Designing a minibinder against a Prevotella outer membrane beta-barrel protein

The surface this binder covers is a largely hydrophobic stretch of beta strands, with a neighbouring loop at one edge. It belongs to an outer membrane protein beta-barrel domain-containing protein from Prevotella, and the sequence shown may be just one domain of it. The binder is a helical minibinder of 69 residues. Every structure and binding outcome here comes from computation, not experiment.

Target sequence: MLYSAVLSAQREVGSFSFKPKAGLSVSNVTHSDATGPRYGLVAGGEFEYQAFGYISFSAGALYSMQGAISKDVYGFGMKTNALKLDYLNFPILMNVTFARGFAVRFGVQPGVRVNNTLTVEDKIGSTSYSYYGLRLFDMSLPVGLSFEIHRLVFDLMMSSGLINIYPNTDSRNVAVQLSVGYQLDL

Starting binder sequence: SKEREKVFKKAFKLIKRLLERGGDFIPLAIILAILMYGLYQLGFSDEEMMKFLDDFEKVVDELEEEEDN

Backbone model:
């Protein structure tokens, strides 16, 4: 067994690439006793610049379905409240290659809320309302791992929000996202 | 709490085991760390996390057996 700690470039130094990607998003809000995970989709693209042999930088735009689920229990029926908070996120990431095809990813991710819907479902049907008072701007810290085989890139990303989603509350966005992208060398 | 402590002890043992095998198991250690932090932040309980670790351990057991054969 010979372990090699040699870091290697994923791409030629100085090159640019573009990665359209799509995947699954699992999200919640912090400091909320009565909420659970909301499942949704994430999609968009990232540009990547290979700055060094084992370091690259990415910038992208992602449509991210976030938010949370809460459940109210009534004597006759149970309602499920879905807080749907869709964001347009702009990840700005540093990628550090630590093994062939594998990189750790981290950085900052500003975002803008583009949808704020509260959906209430019960046994009879569902009704959707616009939910107001939420902040438009979000800032999060993403951390994750990518694996590339051929031109397919699998991303596992966790993001923690830094900004309260309401004024005067401690609740912040959190998401875990698993996506697949296709690397296009430019 | 005692339950949270049990979860972290099992996770630490798994991460140490993966790092000690090295090679292709190192990404699995990173995946485990990211998922543990993310799942707790998403609101999963200590009991749910222990089930996740048990399932993760089974996958590791199978992968180690395949490499050893």
């Amino acid at each position: 067994m010979l372990y090699s700690a040699v870091l290697s470039a994923q791409r030629e130094v100085g090159s640019f690439s573009f990665k359209p990607k799509a995947g699954l998003s699992v999200s919640n809000v912090t400091h909320s006793d009565a909420t659970g995970p909301r499942y949704g989709l994430v999609a968009g693209g990232e540009f990547e610049y290979q700055a060094f042999g084992y370091i690259s930088f990415s910038a992208g735009a992602l449509y991210s379905m976030q938010g949370a689920i809460s459940k109210d229990v009534y004597g006759f029926g149970m309602k499920t409240n879905a807080l749907k908070l869709d964001y347009l996120n702009f990840p700005i990431l540093m990628n550090v290659t630590f093994a062939r095809g594998f990189a750790v990813r981290f950085g900052v991710q500003p975002g803008v809320r583009v949808n704020n819907t509260l959906t209430v479902e019960d046994k009879i049907g569902s009704t959707s309302y616009s939910y107001y008072g939420l902040r438009l701007f979000d800032m999060s810290l993403p951390v994750g791992l990518s694996f590339e085989i051929h031109r397919l890139v699998f991303d596992l990303m966790m993001s923690s929000g830094l900004i309260n989603i309401y004024p005067n509350t401690d609740s912040r966005n959190v998401a875990v996202q698993l996506s697949v992208g296709y690397q296009l060398d430019l | 709490s005692k339950e949270r402590e049990k979860v972290f002890k099992k996770a630490f043992k798994l991460i140490k085991r993966l790092l000690e095998r090295g090679g292709d198991f190192i990404p699995l250690a990173i995946i485990l760390a990211i998922l543990m932090y993310g799942l707790y932040q998403l609101g999963f309980s200590d009991e749910e996390m222990m089930k996740f670790l048990d399932d993760f351990e089974k996958v590791v057991d199978e992968l180690e057996e395949e490499e050893d054969n």

The binder lays its second helix across the strands. Near the start of that helix, Ile26, Pro27 and Ile30 gather around target Phe98. In the middle, Ile34 and Leu35 meet target Leu156, and Tyr37 and Gln41 meet target Met158. Leu42 ends the helix, and Phe44 in the following loop rests on target Pro37. Each variant is built on the best design so far, called the template, and is compared with it.

1. The first variant has alanine in place of Leu35, phenylalanine in place of Tyr37 and alanine in place of Leu42. In the template, Leu35 touches target Leu156 and Tyr37 touches target Met158, while Leu42 sits against target Val26, Ser27 and Val176 and makes a backbone hydrogen bond to target Asn28. The substitutions are predicted to render the binder less potent at binding the target, so none is kept. The variant has no reliable pose. Shortening both leucines plausibly removes too much hydrophobic surface, but the individual effects cannot be separated.

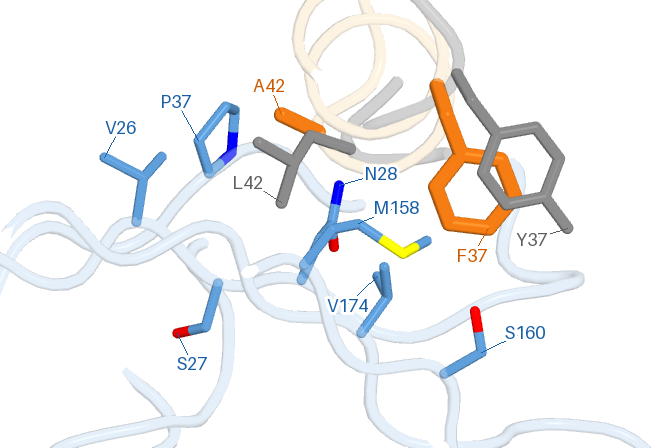
Alanine in place of Leu42 and phenylalanine in place of Tyr37, laid onto the template's pose near target Val26, Asn28 and Met158, with old side chains gray, new ones orange and target residues blue. The close-ups each come from a single predicted structure, whose polar contacts are dashed; some don't hold up in repeat predictions, and the text doesn't count them.

2. Serine goes in place of Leu42, whose side chain covers target Val26, Ser27 and Val176. The expected effect on affinity is detrimental, and the template stands. The model cannot place this variant with confidence. A small hydroxyl-bearing side chain is probably a poor partner for the target's valines, which offer it no side-chain hydrogen bond.

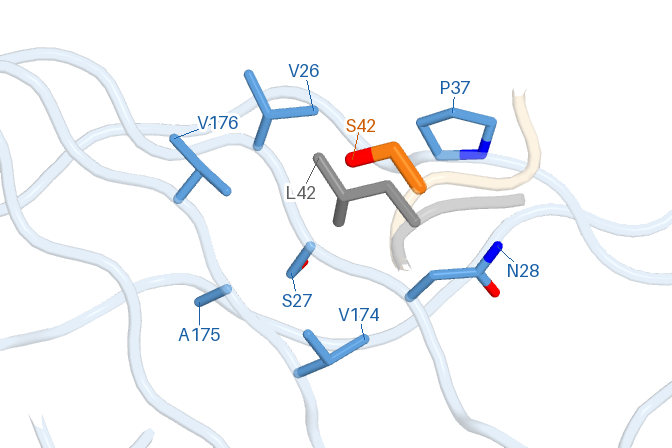
Serine in place of Leu42, laid onto the template's pose near target Val26, Ser27, Asn28 and Val176.

3. Next comes alanine in place of Leu28, a second-helix residue with no consistent target contact. Predicted binding is flat against the template, which is retained. The alanine makes no lasting contact either. Even on the binding helix, a position away from the target can apparently lose bulk at little cost.

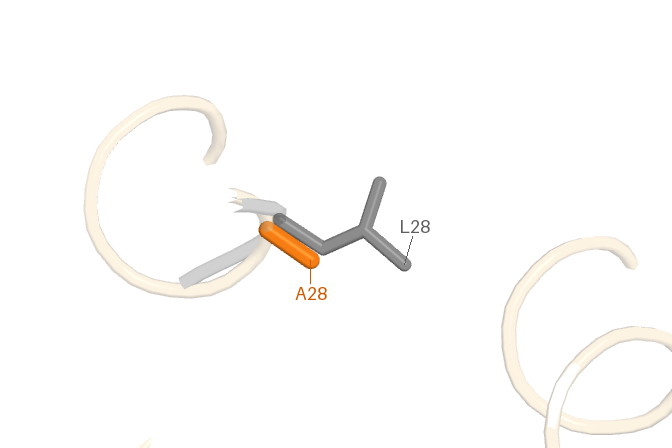
Alanine in place of Leu28, with no target residue near enough to draw.

4. This variant carries leucine in place of Gln41, which lies against target Met158 and Val174. The substitution renders the binder less potent in the prediction and is dropped. No dependable pose emerges. Leucine might seem a natural match for those hydrophobic neighbours, and the contacts do not explain the result. Perhaps the site needs glutamine's slimmer reach or its polar tip.

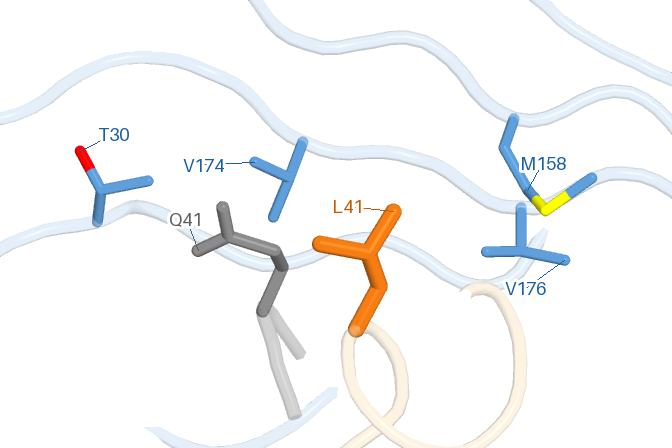
Leucine in place of Gln41, with target Thr30, Met158, Val174 and Val176.

5. Here the binder takes tyrosine in place of Pro27, threonine in place of Leu42 and tyrosine in place of Gly43. Pro27 nestles against target Phe98 and Phe102, Leu42 covers the patch around target Val26, and Gly43, in the loop, only grazes target Asn28. The computed effect on affinity is detrimental, so the template is unchanged. The binder's placement becomes uncertain. The new rings could crowd the interface, and threonine offers less hydrophobic surface than leucine, but no one substitution can be blamed.

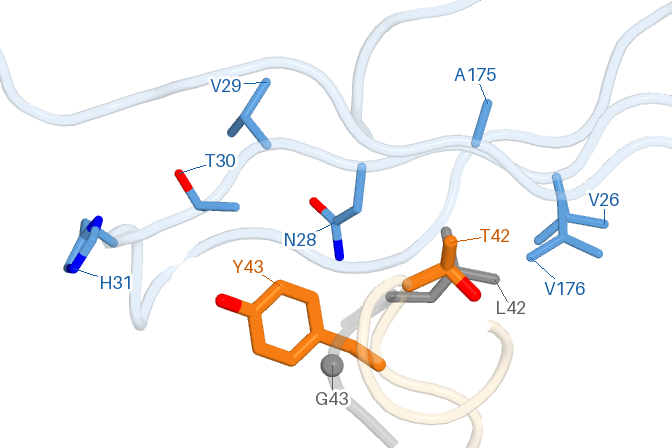
Threonine in place of Leu42 and tyrosine in place of Gly43, with target Val26, Asn28, Val29 and Thr30.

6. The binder now receives asparagine in place of Tyr37, whose ring leans on target Met158. Modelled binding is sharply up, and this variant becomes the template. Asn37 still touches target Met158, so the contacts alone do not account for the gain. One possibility is that tyrosine is too bulky here and a shorter side chain lets the helix settle against the strands.

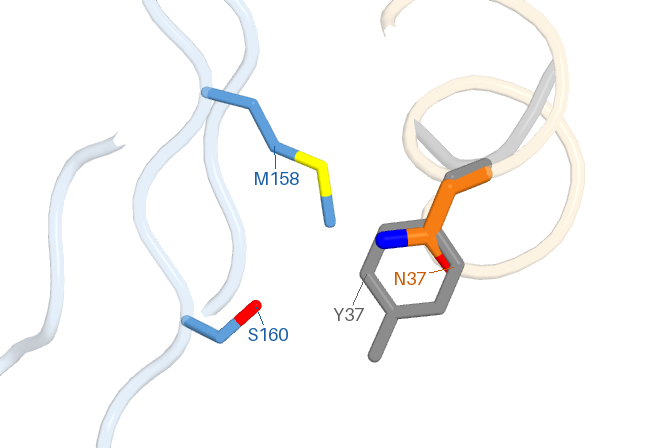
Asparagine in place of Tyr37, with target Met158 and Ser160.

7. Phenylalanine goes in place of Ile34, which lies mid-helix over target Gly144 and Leu156. This is predicted to render the binder far less potent, and isoleucine stays. The variant finds no well-defined pose. A glycine leaves a shallow hollow on a strand, and isoleucine seems to fit this one, whereas a larger, rigid ring may prop the helix away from the surface.

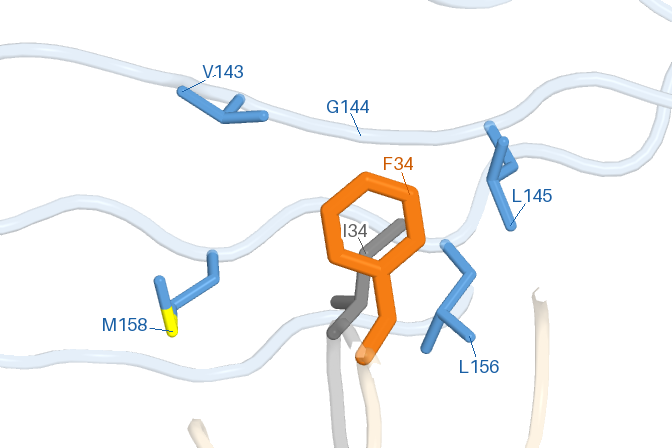
Phenylalanine in place of Ile34, with target Gly144, Leu145, Leu156 and Met158.

8. This variant combines arginine in place of Lys10, in the first helix, with tyrosine in place of Asp55, in the third. Neither original residue is in regular contact with the target. The expected effect on affinity is beneficial, and both substitutions enter the template. The new residues also stay off the target, so the contacts offer no explanation. An effect on the binder's own fold or charge is conceivable, and either substitution could be responsible.

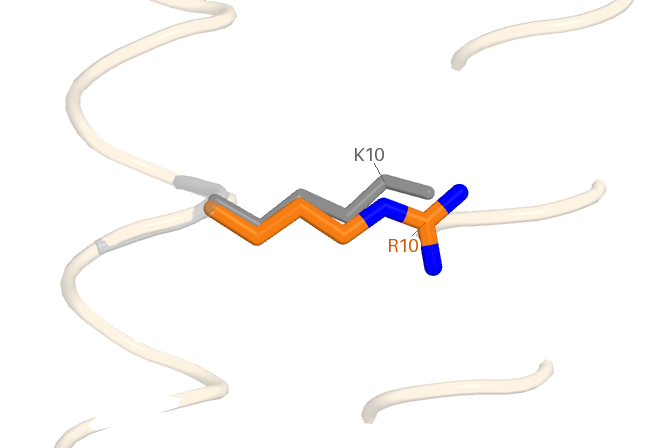
Arginine in place of Lys10, with no target residue near enough to draw.

9. Alanine in place of Leu42 is now tested alone. In this template the leucine touches target Val26, Ser27, Val174 and Val176, with its backbone hydrogen-bonded to target Asn28. Predicted binding is steeply down, and the substitution is discarded. Ala42 keeps the hydrogen bond but loses the packing, and binder Phe44 picks up a contact with target Val26. The inference is that the leucine side chain matters greatly, and that neither the backbone bond nor the neighbouring ring can compensate for its loss.

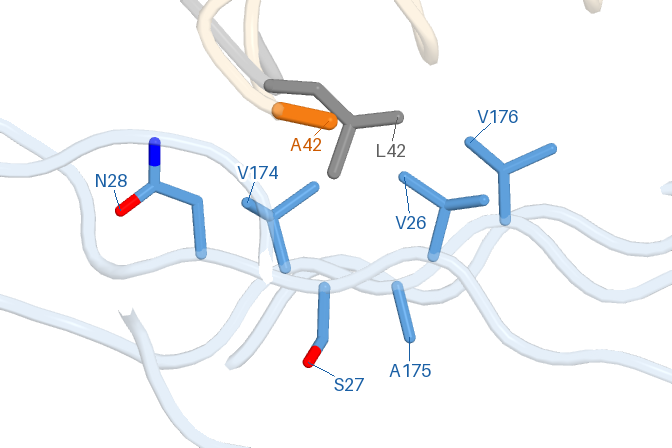
Alanine in place of Leu42, with target Val26, Ser27, Asn28, Val174 and Val176.

10. Glutamate goes in place of Asp24, in the loop before the second helix, where the aspartate has no stable target contact. In the model, this renders the binder neither more nor less potent, and the template keeps aspartate. Glu24 forms no persistent contact either. Lengthening an acidic side chain that does not engage the target seems to change little.

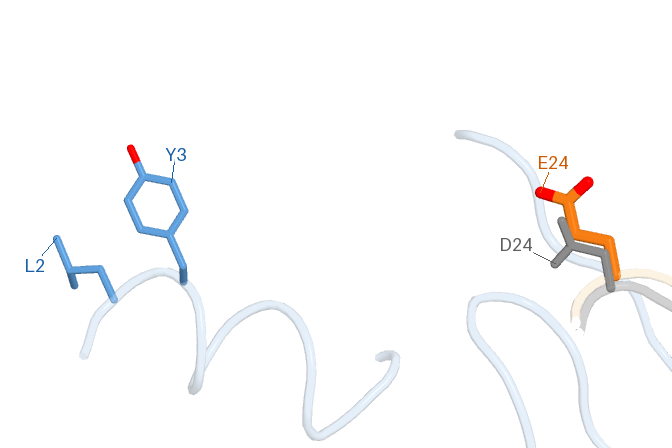
Glutamate in place of Asp24, with target Leu2 and Tyr3.

11. This variant has proline in place of Leu18 in the first helix, glutamate in place of Asp24 in the loop, and isoleucine in place of Met36 in the second helix. None of the original residues steadily touches the target. The predicted effect on affinity is strongly detrimental, and the set is rejected. The pose shifts: Glu24 forms a backbone-to-backbone hydrogen bond with target Phe98, while binder Ile30 loses target Val104. Proline is a natural suspect because it interrupts a helix's hydrogen bonding, although this variant does not isolate it.

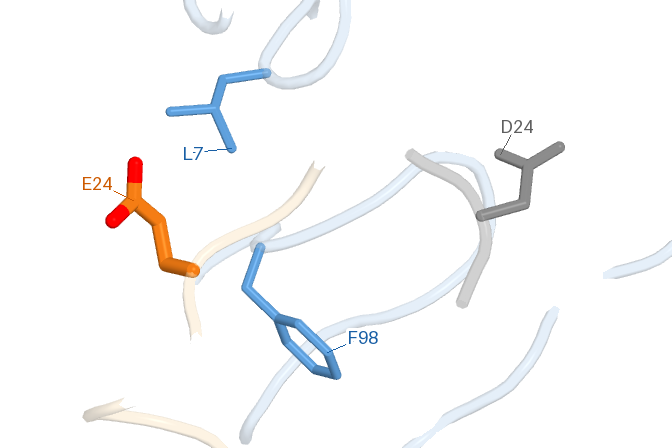
Glutamate in place of Asp24, with the template laid onto the variant's pose near target Leu7 and Phe98.

12. Isoleucine in place of Met36 is next tried alone, at a position where methionine has no regular partner on the target. Computed binding is level with the template, so methionine remains. Ile36 also stays clear of the target. Since this substitution and Glu24 are each about neutral alone, the loss in variant 11 probably comes from Pro18, though a combined effect is not excluded.

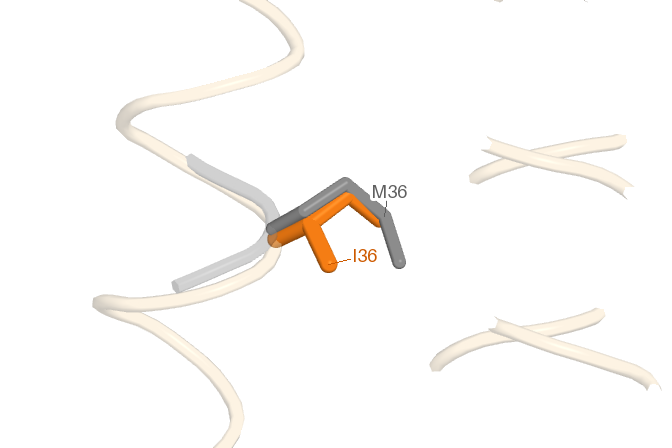
Isoleucine in place of Met36, with no target residue near enough to draw.

13. The binder takes glutamate in place of Asp24, glutamine in place of Gly43 and alanine in place of Glu67. Gly43 just brushes target Asn28, while Asp24 and the third-helix Glu67 have no lasting target contact. Together the substitutions are predicted to render the binder more potent, and all are carried into the template. Gln43 hydrogen-bonds to the backbone of target Val29 and Ser32, and to target Thr35. Binder Leu42 now also packs against target Asn28, and binder Phe44 against target Val26, while Glu24 and Ala67 stay off the target. An amide that both donates and accepts hydrogen bonds suits this polar edge and may explain the gain, but Gln43 is not tested alone.

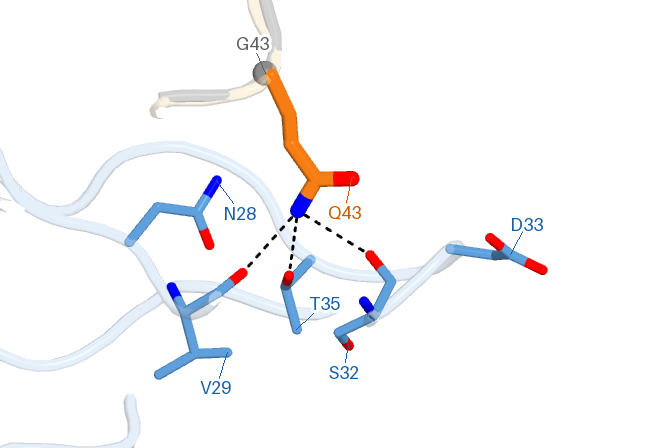
Glutamine in place of Gly43, with target Asn28, Val29, Ser32, Asp33 and Thr35.

14. This variant puts glutamate in place of Gln43 and tryptophan in place of Phe44. The glutamine hydrogen-bonds to target Val29, Ser32 and Thr35, and the phenylalanine rests on target Val26 and Pro37. The expected effect on affinity is severely detrimental, and neither substitution is kept. No trustworthy pose is found. Charged glutamate cannot donate hydrogen bonds as glutamine does, and tryptophan may be too large for its site. Either or both could be the cause.

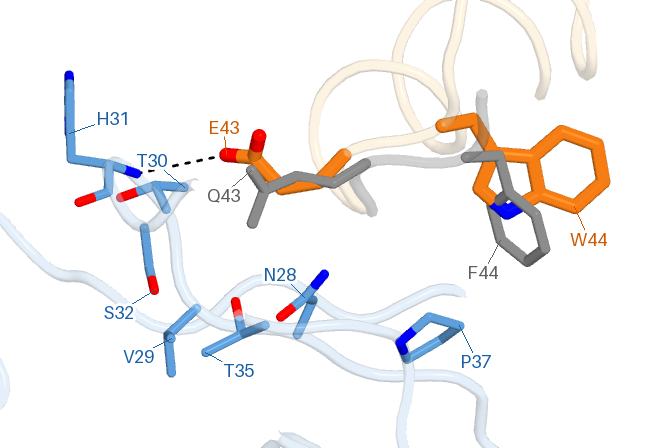
Glutamate in place of Gln43 and tryptophan in place of Phe44, with target Val29, Ser32, Thr35 and Pro37.

15. Threonine goes in place of Leu42, which now spans target Val26, Ser27, Asn28, Val174 and Val176. Modelled binding is far below that of the template, which stands. Thr42 keeps target Ser27, Asn28 and Val174, along with the backbone hydrogen bond, but no longer reaches target Val26 or Val176. As with serine and alanine, the side chain appears too short to cover this hydrophobic patch.

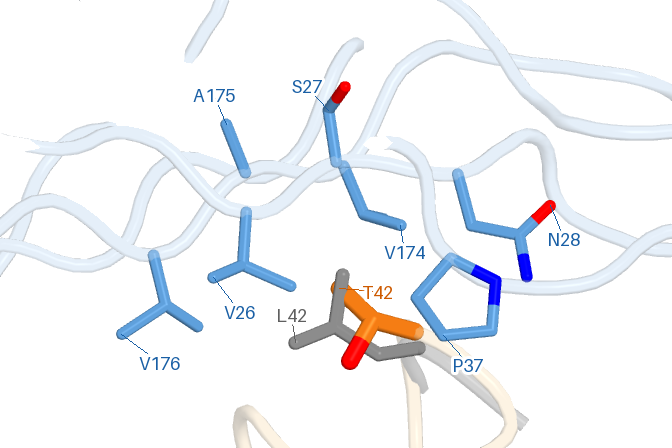
Threonine in place of Leu42, with target Val26, Ser27, Asn28, Val174 and Val176.

16. Here the binder has leucine in place of Ile31, valine in place of Asn37 and phenylalanine in place of Leu42. Ile31 touches target Leu145 and Leu156, Asn37 touches target Met158, and Leu42 covers the patch around target Val26 and Val176. The substitutions are predicted to render the binder much less potent, and none is adopted. The model settles on no clear pose. All the new side chains are hydrophobic, which suggests that shape matters as well as hydrophobicity, but their separate effects are unknown.

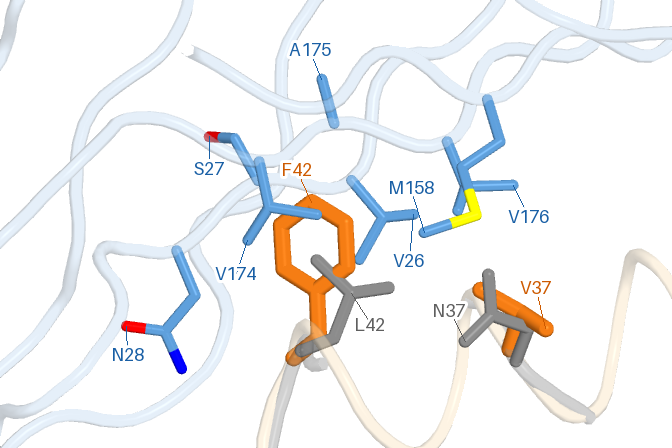
Phenylalanine in place of Leu42 and valine in place of Asn37, laid onto the template's pose near target Val26, Met158, Val174 and Val176.

The best design overall is variant 13, which differs from the start by Arg10, Glu24, Asn37, Gln43, Tyr55 and Ala67. Its predicted binding is far better than that of the starting binder, and its interface is modelled with confidence.

Final binder sequence: SKEREKVFKRAFKLIKRLLERGGEFIPLAIILAILMNGLYQLQFSDEEMMKFLDYFEKVVDELEEEADN

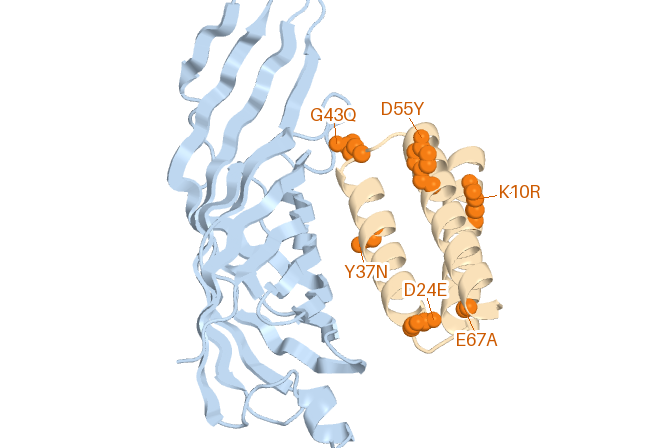
The whole final complex, with the target pale blue, the binder pale orange and the side chains that differ from the start as orange spheres.

Against this target, the predictions favor a helix with closely fitting hydrophobic side chains and a polar residue just beyond its end. Binder Ile26, Pro27, Ile30, Ile31 and Leu35 cover the stretch formed by target Phe98, Phe102, Val104, Leu145 and Leu156, though none is varied alone. Binder position 34 prefers isoleucine to phenylalanine over target Gly144. Position 42 favors leucine, which reaches target Val26, Val174 and Val176, over alanine, serine or threonine.

Beside target Met158, the predictions prefer amides: asparagine over tyrosine at binder position 37, and glutamine over leucine at 41. In the binder's loop, the favored pair is Gln43, hydrogen-bonded to target Val29, Ser32 and Thr35, and Phe44, resting on target Val26 and Pro37. The predictions argue against shortening Leu42, putting a large ring at 34 or 37, combining glutamate at 43 with tryptophan at 44 and, less certainly, placing proline within the first helix.